The target is a KTSC domain-containing protein from Bacillus: MKRDPVQSTAMKSVGYEVAKQIVEVEFPDGDVYQYYPVPENIYKEFITADSLGTFFNKHIKPHYECRRINK

The starting antibody Fv, numbered sequentially along its heavy (H:) and light (L:) chains, is: VH: EVKLVESGGGLVKPGGSLKLSCAASGFTFNKDLLSWVRQTADKRLEWVASIDLFTLTLYSGSVKGRFTISRDIARNILYLQMSSLRSEDTAMYYCARGIANGQGMYYWGQGTLVTVSA VL: DVVVTQTPLSLPVSLGDQASISCRSSQSLLDILGKNYLEWYLQKPGQSPKLLIYKGSNRASGVPDRFSGSGSGTDFTLKISRVEAEDLGVYYCFQDLQSPYTFGGGTKLEIK

Here is the predicted structure of the unmutated complex.
Amino acid sequence: MKRDPVQSTAMKSVGYEVAKQIVEVEFPDGDVYQYYPVPENIYKEFITADSLGTFFNKHIKPHYECRRINK
Amino acid sequence: EVKLVESGGGLVKPGGSLKLSCAASGFTFNKDLLSWVRQTADKRLEWVASIDLFTLTLYSGSVKGRFTISRDIARNILYLQMSSLRSEDTAMYYCARGIANGQGMYYWGQGTLVTVSA
Amino acid sequence: DVVVTQTPLSLPVSLGDQASISCRSSQSLLDILGKNYLEWYLQKPGQSPKLLIYKGSNRASGVPDRFSGSGSGTDFTLKISRVEAEDLGVYYCFQDLQSPYTFGGGTKLEIK
């Protein structure tokens, strides 16, 4: 999945696949995770949040299935 | 002063192509969606497409596969490449964008007219 | 797709009257964050649409406080406490919970 760099201490880049509702996150250690199914409006709130890390830990990480993607 | 100016509209035959542009001025860039919205002669509004600063592109079902939204971040220009045009695509096309805190389509241009007619 | 339906289609008023416009959604617009993804727009003759209300009830910058939005989930209302001449035009509701985003059919506010 294509990701774009973000300005955050919690993550390096983020991407979204609309049809499958997948958020893909690259963390500072180089690990890449997919979270699903993340509704489009939640992704929009996420990427526009004041703190991506705070939003992610509060509203994405605890609520959606995830899987690690190999490097 | 924030200003949006659409251009590139005109008369085109069915099956034809046009590329619309929306130049923004007086604006520092934000993360909100940039959008195309069209209005038909009966005054109905239809959302056409949106793009964010990143990879998200969204299309209405009526234009998906025929229209491509894109942007030039450095020049602050939003584009709509229209292909396989149909008579039902005839409308006034507006570009619109939000304020930095995700508050709807606050800024609108004055529109550019697209007429699809044989 | 999410359909939003406005009533009435035409709303004749006298200046100074209170006006009320309804928007009903085929699906709830309330998300798990507690936000309603419903906006209201006004288009005056010969002008582009202007944002009035976002997220169901928040007034956009520069919108007079005689405009108020209320409701949640599937039923939303725009109220104008005292109609002024500059308020005449066509009002649209719009949902941006999920694509394709959709407008209501419009409500024309006009003088009796």

All structures and binding outcomes here are computed predictions, with no experiment behind them.

What does H:L58M/L:K55S do to the starting design? The modelled interaction stays about the same, so the baseline stands. H:Leu58 rests against the target's Val18 and Glu40, which methionine only grazes. Serine gives up the salt bridge from L:Lys55 to the target's Glu45, suggesting that this bridge is dispensable here.

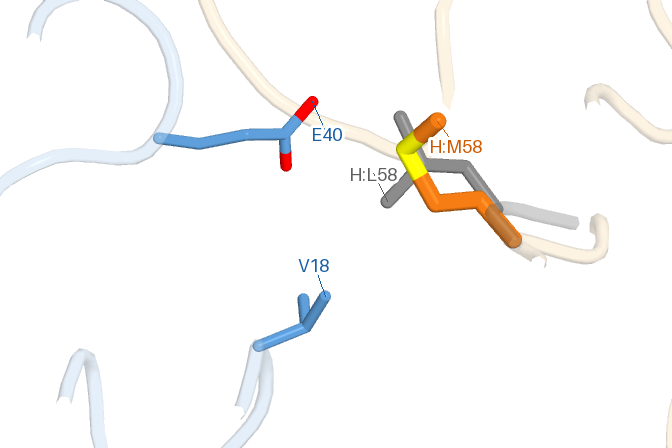
H:L58M beside target Val18 and Glu40, with the old side chain in gray, the new one in orange and the target's residues in blue. The close-ups each come from a single predicted structure, whose polar contacts are dashed; the text counts only contacts that most of the models share.

How does H:F54L/L:L97G compare? The predicted effect is neutral, and neither mutation is kept. Leucine at H:54 retains the phenylalanine's contacts with target Asp4 and Ile47 but loses Val6. Glycine at L:97 removes the side chain that lay against target Asn41, and the hydrogen bond from L:Asp31 to that residue also disappears.

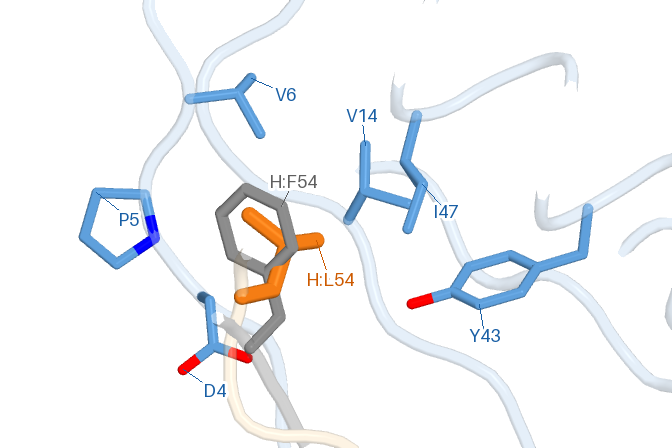
H:F54L with target Asp4, Val6 and Ile47.

What about H:F54L alone? The modelled interaction gets stronger, and this design becomes the baseline. In this CDR-H2 position, leucine reaches target Asp4, Val6 and Ile47 just as phenylalanine did, while neighboring H:Thr55 now also rests on Asp4. The smaller, more flexible side chain may fit this partly hydrophobic patch more easily. By comparison, L:L97G appears to have cancelled the benefit in the previous design.

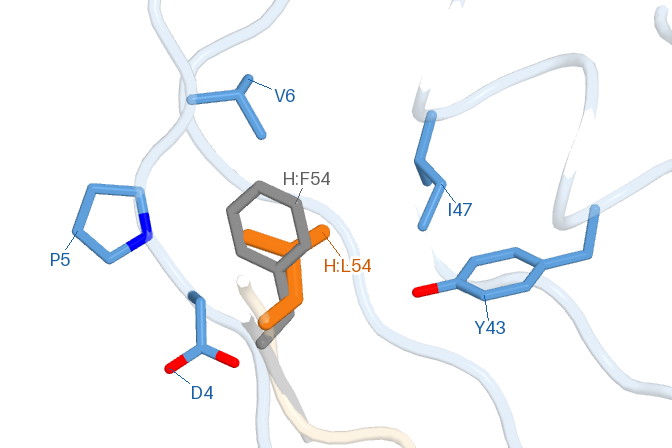
H:F54L among target Asp4, Val6 and Ile47.

What follows from H:N101R? It is strongly disfavored by the calculation and is dropped. H:Asn101, in CDR-H3, sits against target Thr48 and hydrogen bonds to its backbone. With arginine, the complex has no reliable predicted arrangement. A long, charged side chain may not fit where a short amide does.

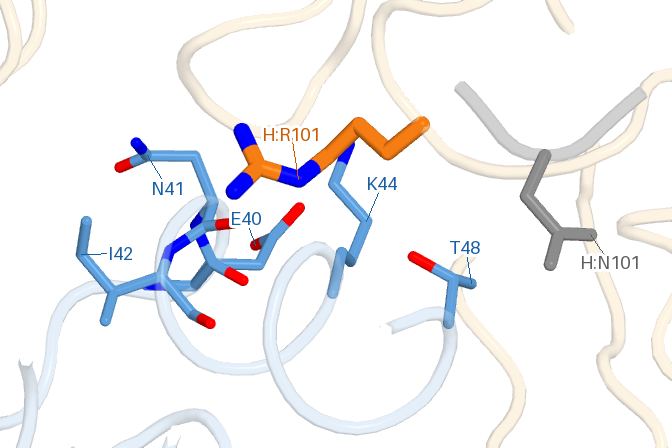
H:N101R overlaid on the earlier pose, near target Lys44 and Thr48.

How does L:D31G/L:Y37L fare? The calculation shows little difference, and the baseline stays. L:Asp31 hydrogen bonds to target Asn41, and L:Tyr37 to both Asn41 and Glu45. Glycine hardly reaches Asn41, and leucine makes no lasting contact. Losing these bonds costs surprisingly little, perhaps because removing a negative charge near Glu45 compensates.

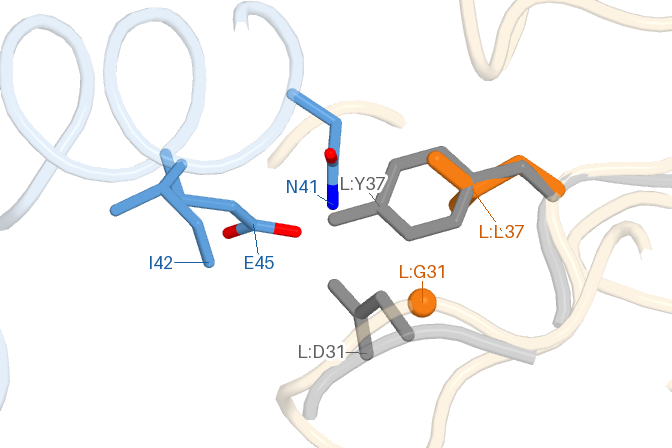
L:D31G and L:Y37L with target Asn41 and Glu45.

What happens with L:K35L? The predicted effect is strongly negative, so lysine stays. L:Lys35, in CDR-L1, lies against target Glu45 and forms a salt bridge with it. Leucine cannot pair with that charge, and the model no longer settles on a dependable pose. This lysine seems to matter much more than L:Lys55, although they share a partner.

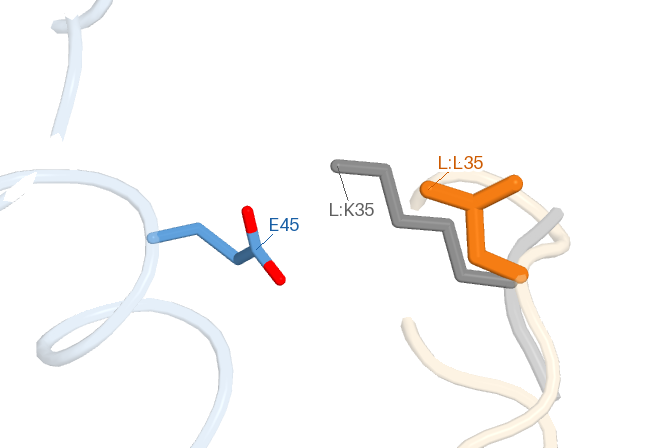
L:K35L overlaid on the earlier pose, beside target Glu45.

Where does H:K31Y lead? The modelled interaction gets much weaker, and the mutation is discarded. H:Lys31, in CDR-H1, touches target Thr48 and hydrogen bonds to the backbone of Ala49. The tyrosine design yields no trustworthy pose, so its contacts are unknown. A rigid ring may be unable to reproduce the reach of lysine's flexible chain and amine.

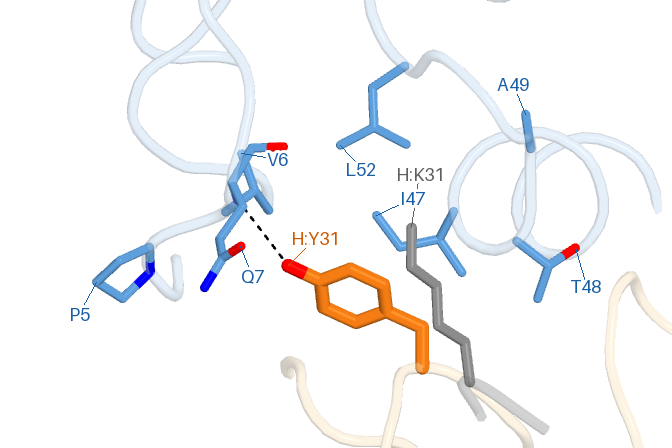
H:K31Y near target Ile47, Thr48 and Ala49.

What does L:D31N change? The calculation favors it by a wide margin, making it the new baseline. Asparagine keeps the aspartate's hydrogen bond to target Asn41 and also packs against it. The heavy chain adjusts too, with H:Leu53 reaching target Ile47 and H:Leu54 reaching Val14. A neutral amide plausibly avoids repulsion from nearby Glu45 while preserving the bond, which the earlier glycine could not do.

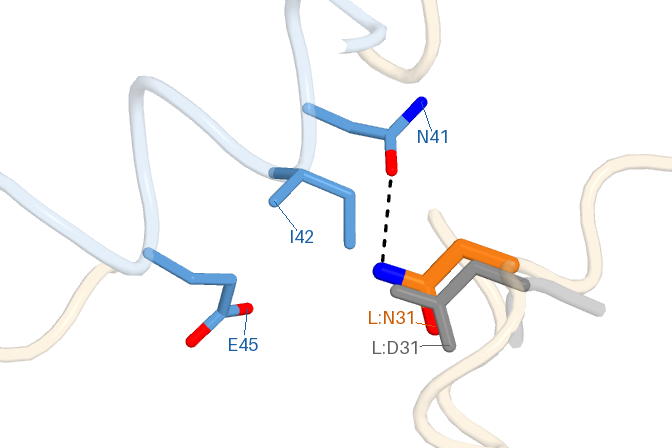
L:D31N with target Asn41, Ile42 and Glu45.

What is the effect of H:L54R/L:L33V? The modelled interaction weakens sharply, and the baseline is unchanged. Arginine at H:54 hydrogen bonds to the backbone of target Pro5 but loses leucine's contacts with Val6 and Val14. Valine at L:33 still meets target Glu45, Phe55 and His59 but no longer reaches Ile42. Both mutations give up hydrophobic contact, and either or both could be responsible.

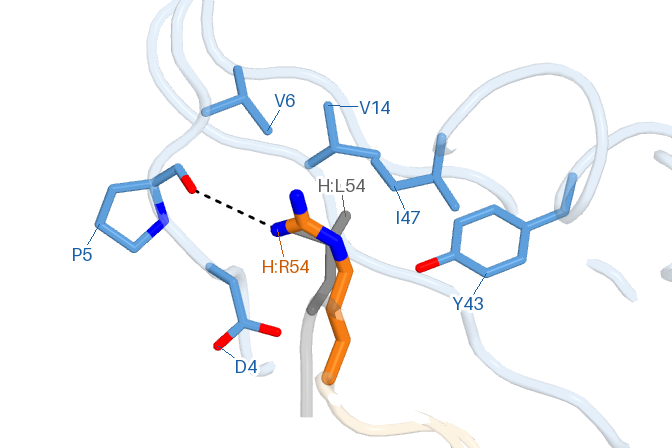
H:L54R with target Asp4, Pro5, Val6, Val14 and Ile47.

How does H:D52I/L:L97F turn out? The predicted effect is positive, and both mutations join the baseline. Isoleucine at H:52 trades the aspartate's hydrogen bond to target Tyr43 for packing on Lys44, while staying against Ile47. Phenylalanine at L:97 covers target Asn41 as leucine did, and a backbone hydrogen bond appears there. Meanwhile, H:Leu54 exchanges its packing on target Asp4, Val6 and Val14 for a backbone hydrogen bond to Asp4. Replacing a charge beside Ile47 with a hydrocarbon is chemically reasonable, but the two mutations' contributions cannot be separated.

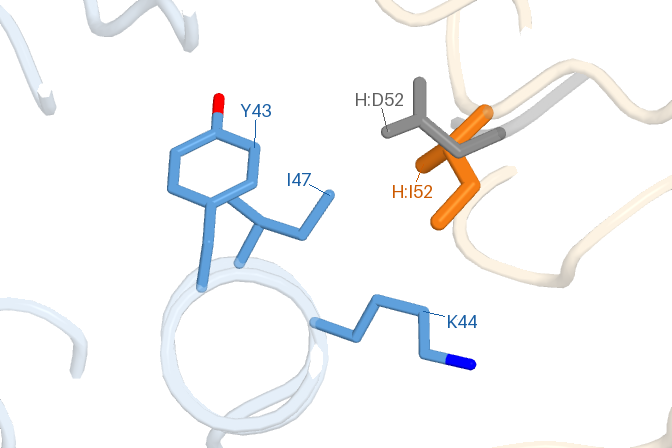
H:D52I with target Tyr43, Lys44 and Ile47.

What comes of L:L33G/L:Y101D? The pair is disfavored by the calculation and is left behind. Glycine removes the leucine's packing on target Ile42, Glu45, Phe55 and His59. L:Tyr101 hydrogen bonds to target Glu40 and Lys44, whereas aspartate forms a salt bridge with Lys44 but brings a like charge close to Glu40. The vacated patch and the repulsion are both plausible costs.

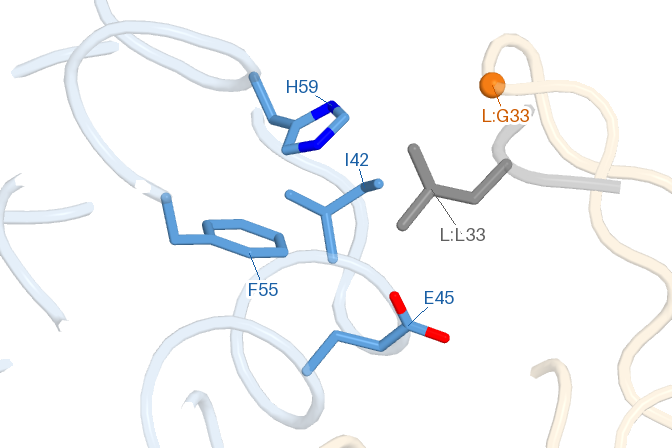
L:L33G with target Ile42, Glu45, Phe55 and His59.

What does H:L53R/H:T55D do? The modelled interaction gets weaker, so neither is carried forward. H:Leu53 rests on target Asp4, while arginine instead hydrogen bonds to the backbone of Ile47. H:Thr55 lies along target Lys2, Arg3 and Asp4 and hydrogen bonds to Asp4, but aspartate holds none of these contacts. Repulsion from Asp4 may help loosen the grip on the target's N-terminal segment.

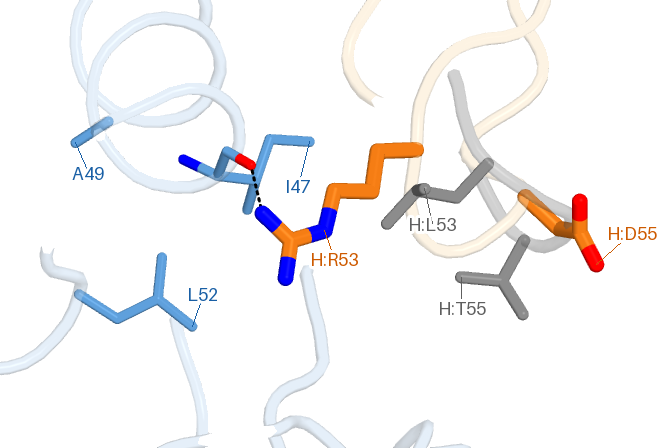
H:L53R and H:T55D near target Ile47, Ala49 and Leu52, with the old binder overlaid on the new pose.

And H:Q103Y? The prediction is essentially unchanged, and glutamine stays. Neither side chain at this CDR-H3 position makes lasting contact with the target, which probably explains the lack of effect.

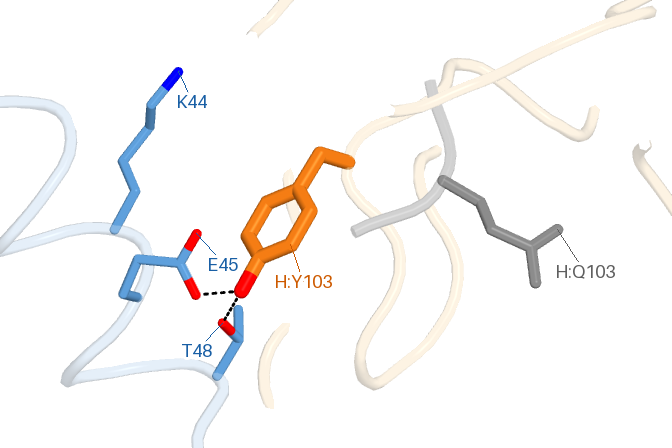
H:Q103Y with target Lys44, Glu45 and Thr48.

How does the calculation treat H:L53N/L:S99R? The predicted effect is large and negative, and the baseline holds. Asparagine at H:53 keeps leucine's contact with target Asp4, adds a hydrogen bond to it and touches Ile47. Arginine at L:99 replaces serine's backbone and side-chain hydrogen bonds to target Glu40 with packing and a salt bridge. Nearby, L:Asp96 loses its backbone hydrogen bond to target Lys44. The new contacts do not explain the decline, though the bulky arginine may disturb CDR-L3.

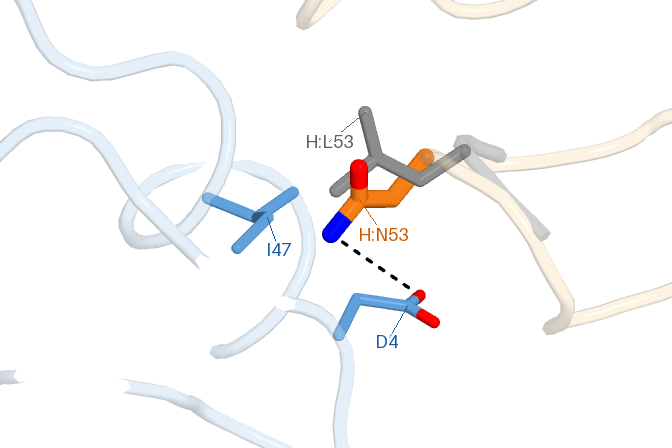
H:L53N with target Asp4 and Ile47.

What results from H:L33F/H:L56V? The modelled interaction strengthens, and both mutations are kept. H:Leu33 has no lasting target contact in the baseline, whereas phenylalanine reaches Lys44 and Thr48. Valine at H:56 keeps leucine's contact with target Tyr43 and adds Tyr16, while H:Ile52 now meets Tyr43 too. Fuller packing along the target's helix is a likely reason, though neither mutation is tested alone.

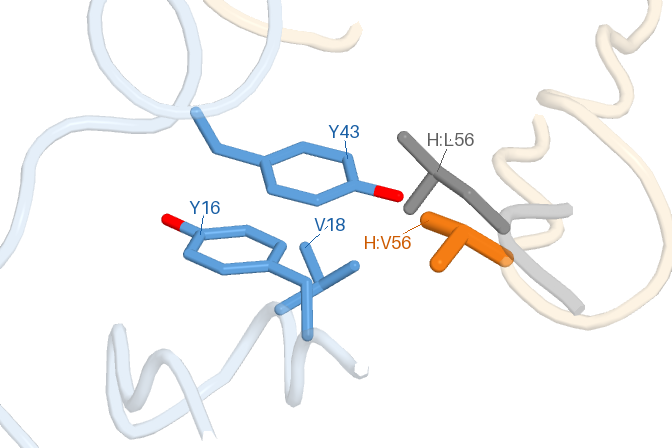
H:L56V with target Tyr16, Val18 and Tyr43.

This last design is the best overall. It carries H:L33F/H:D52I/H:F54L/H:L56V and L:D31N/L:L97F, and its confidently modelled interaction is predicted to be much stronger than at the start.

Its sequence is: VH: EVKLVESGGGLVKPGGSLKLSCAASGFTFNKDFLSWVRQTADKRLEWVASIILLTVTLYSGSVKGRFTISRDIARNILYLQMSSLRSEDTAMYYCARGIANGQGMYYWGQGTLVTVSA VL: DVVVTQTPLSLPVSLGDQASISCRSSQSLLNILGKNYLEWYLQKPGQSPKLLIYKGSNRASGVPDRFSGSGSGTDFTLKISRVEAEDLGVYYCFQDFQSPYTFGGGTKLEIK

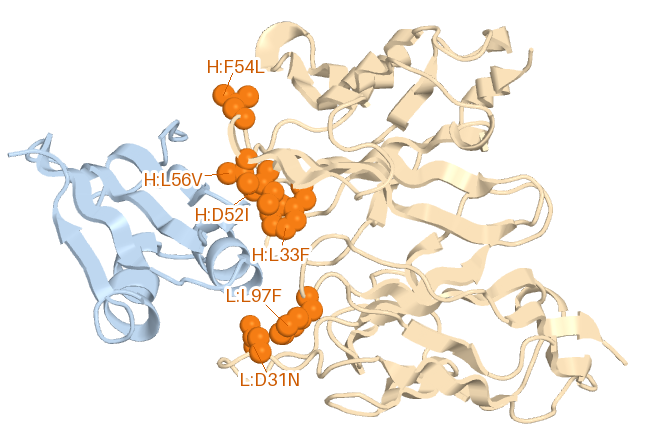
The final complex, with the target in pale blue, the binder in pale orange and the mutated side chains as orange spheres.

For this target, the predictions favor a binder that covers the helical stretch from Glu40 to Thr48 with both nonpolar and polar groups. Hydrophobic side chains at H:33, H:52 and H:56 suit the surface formed by target Tyr43, Lys44, Ile47 and Thr48, and L:Leu33 covers the patch of Ile42, Phe55 and His59. Leucine is preferred to phenylalanine at H:54, next to H:Thr55, which hydrogen bonds to target Asp4.

On the polar side, the calculation favors a positive charge at L:35 for target Glu45 and a neutral amide at L:31 for Asn41, with L:Phe97 alongside. The uncharged hydroxyls of L:Ser99 and L:Tyr101 serve target Glu40, and H:Lys31 and H:Asn101 are best retained.

The predictions argue against a ring at H:31, arginine at H:101 and loss of the charge at L:35. With less certainty, since these mutations come in pairs, they also discourage shrinking L:Leu33, putting arginine at H:54 or L:99, and placing aspartate near target Asp4 or Glu40. A new salt bridge alone is no guarantee of stronger predicted binding.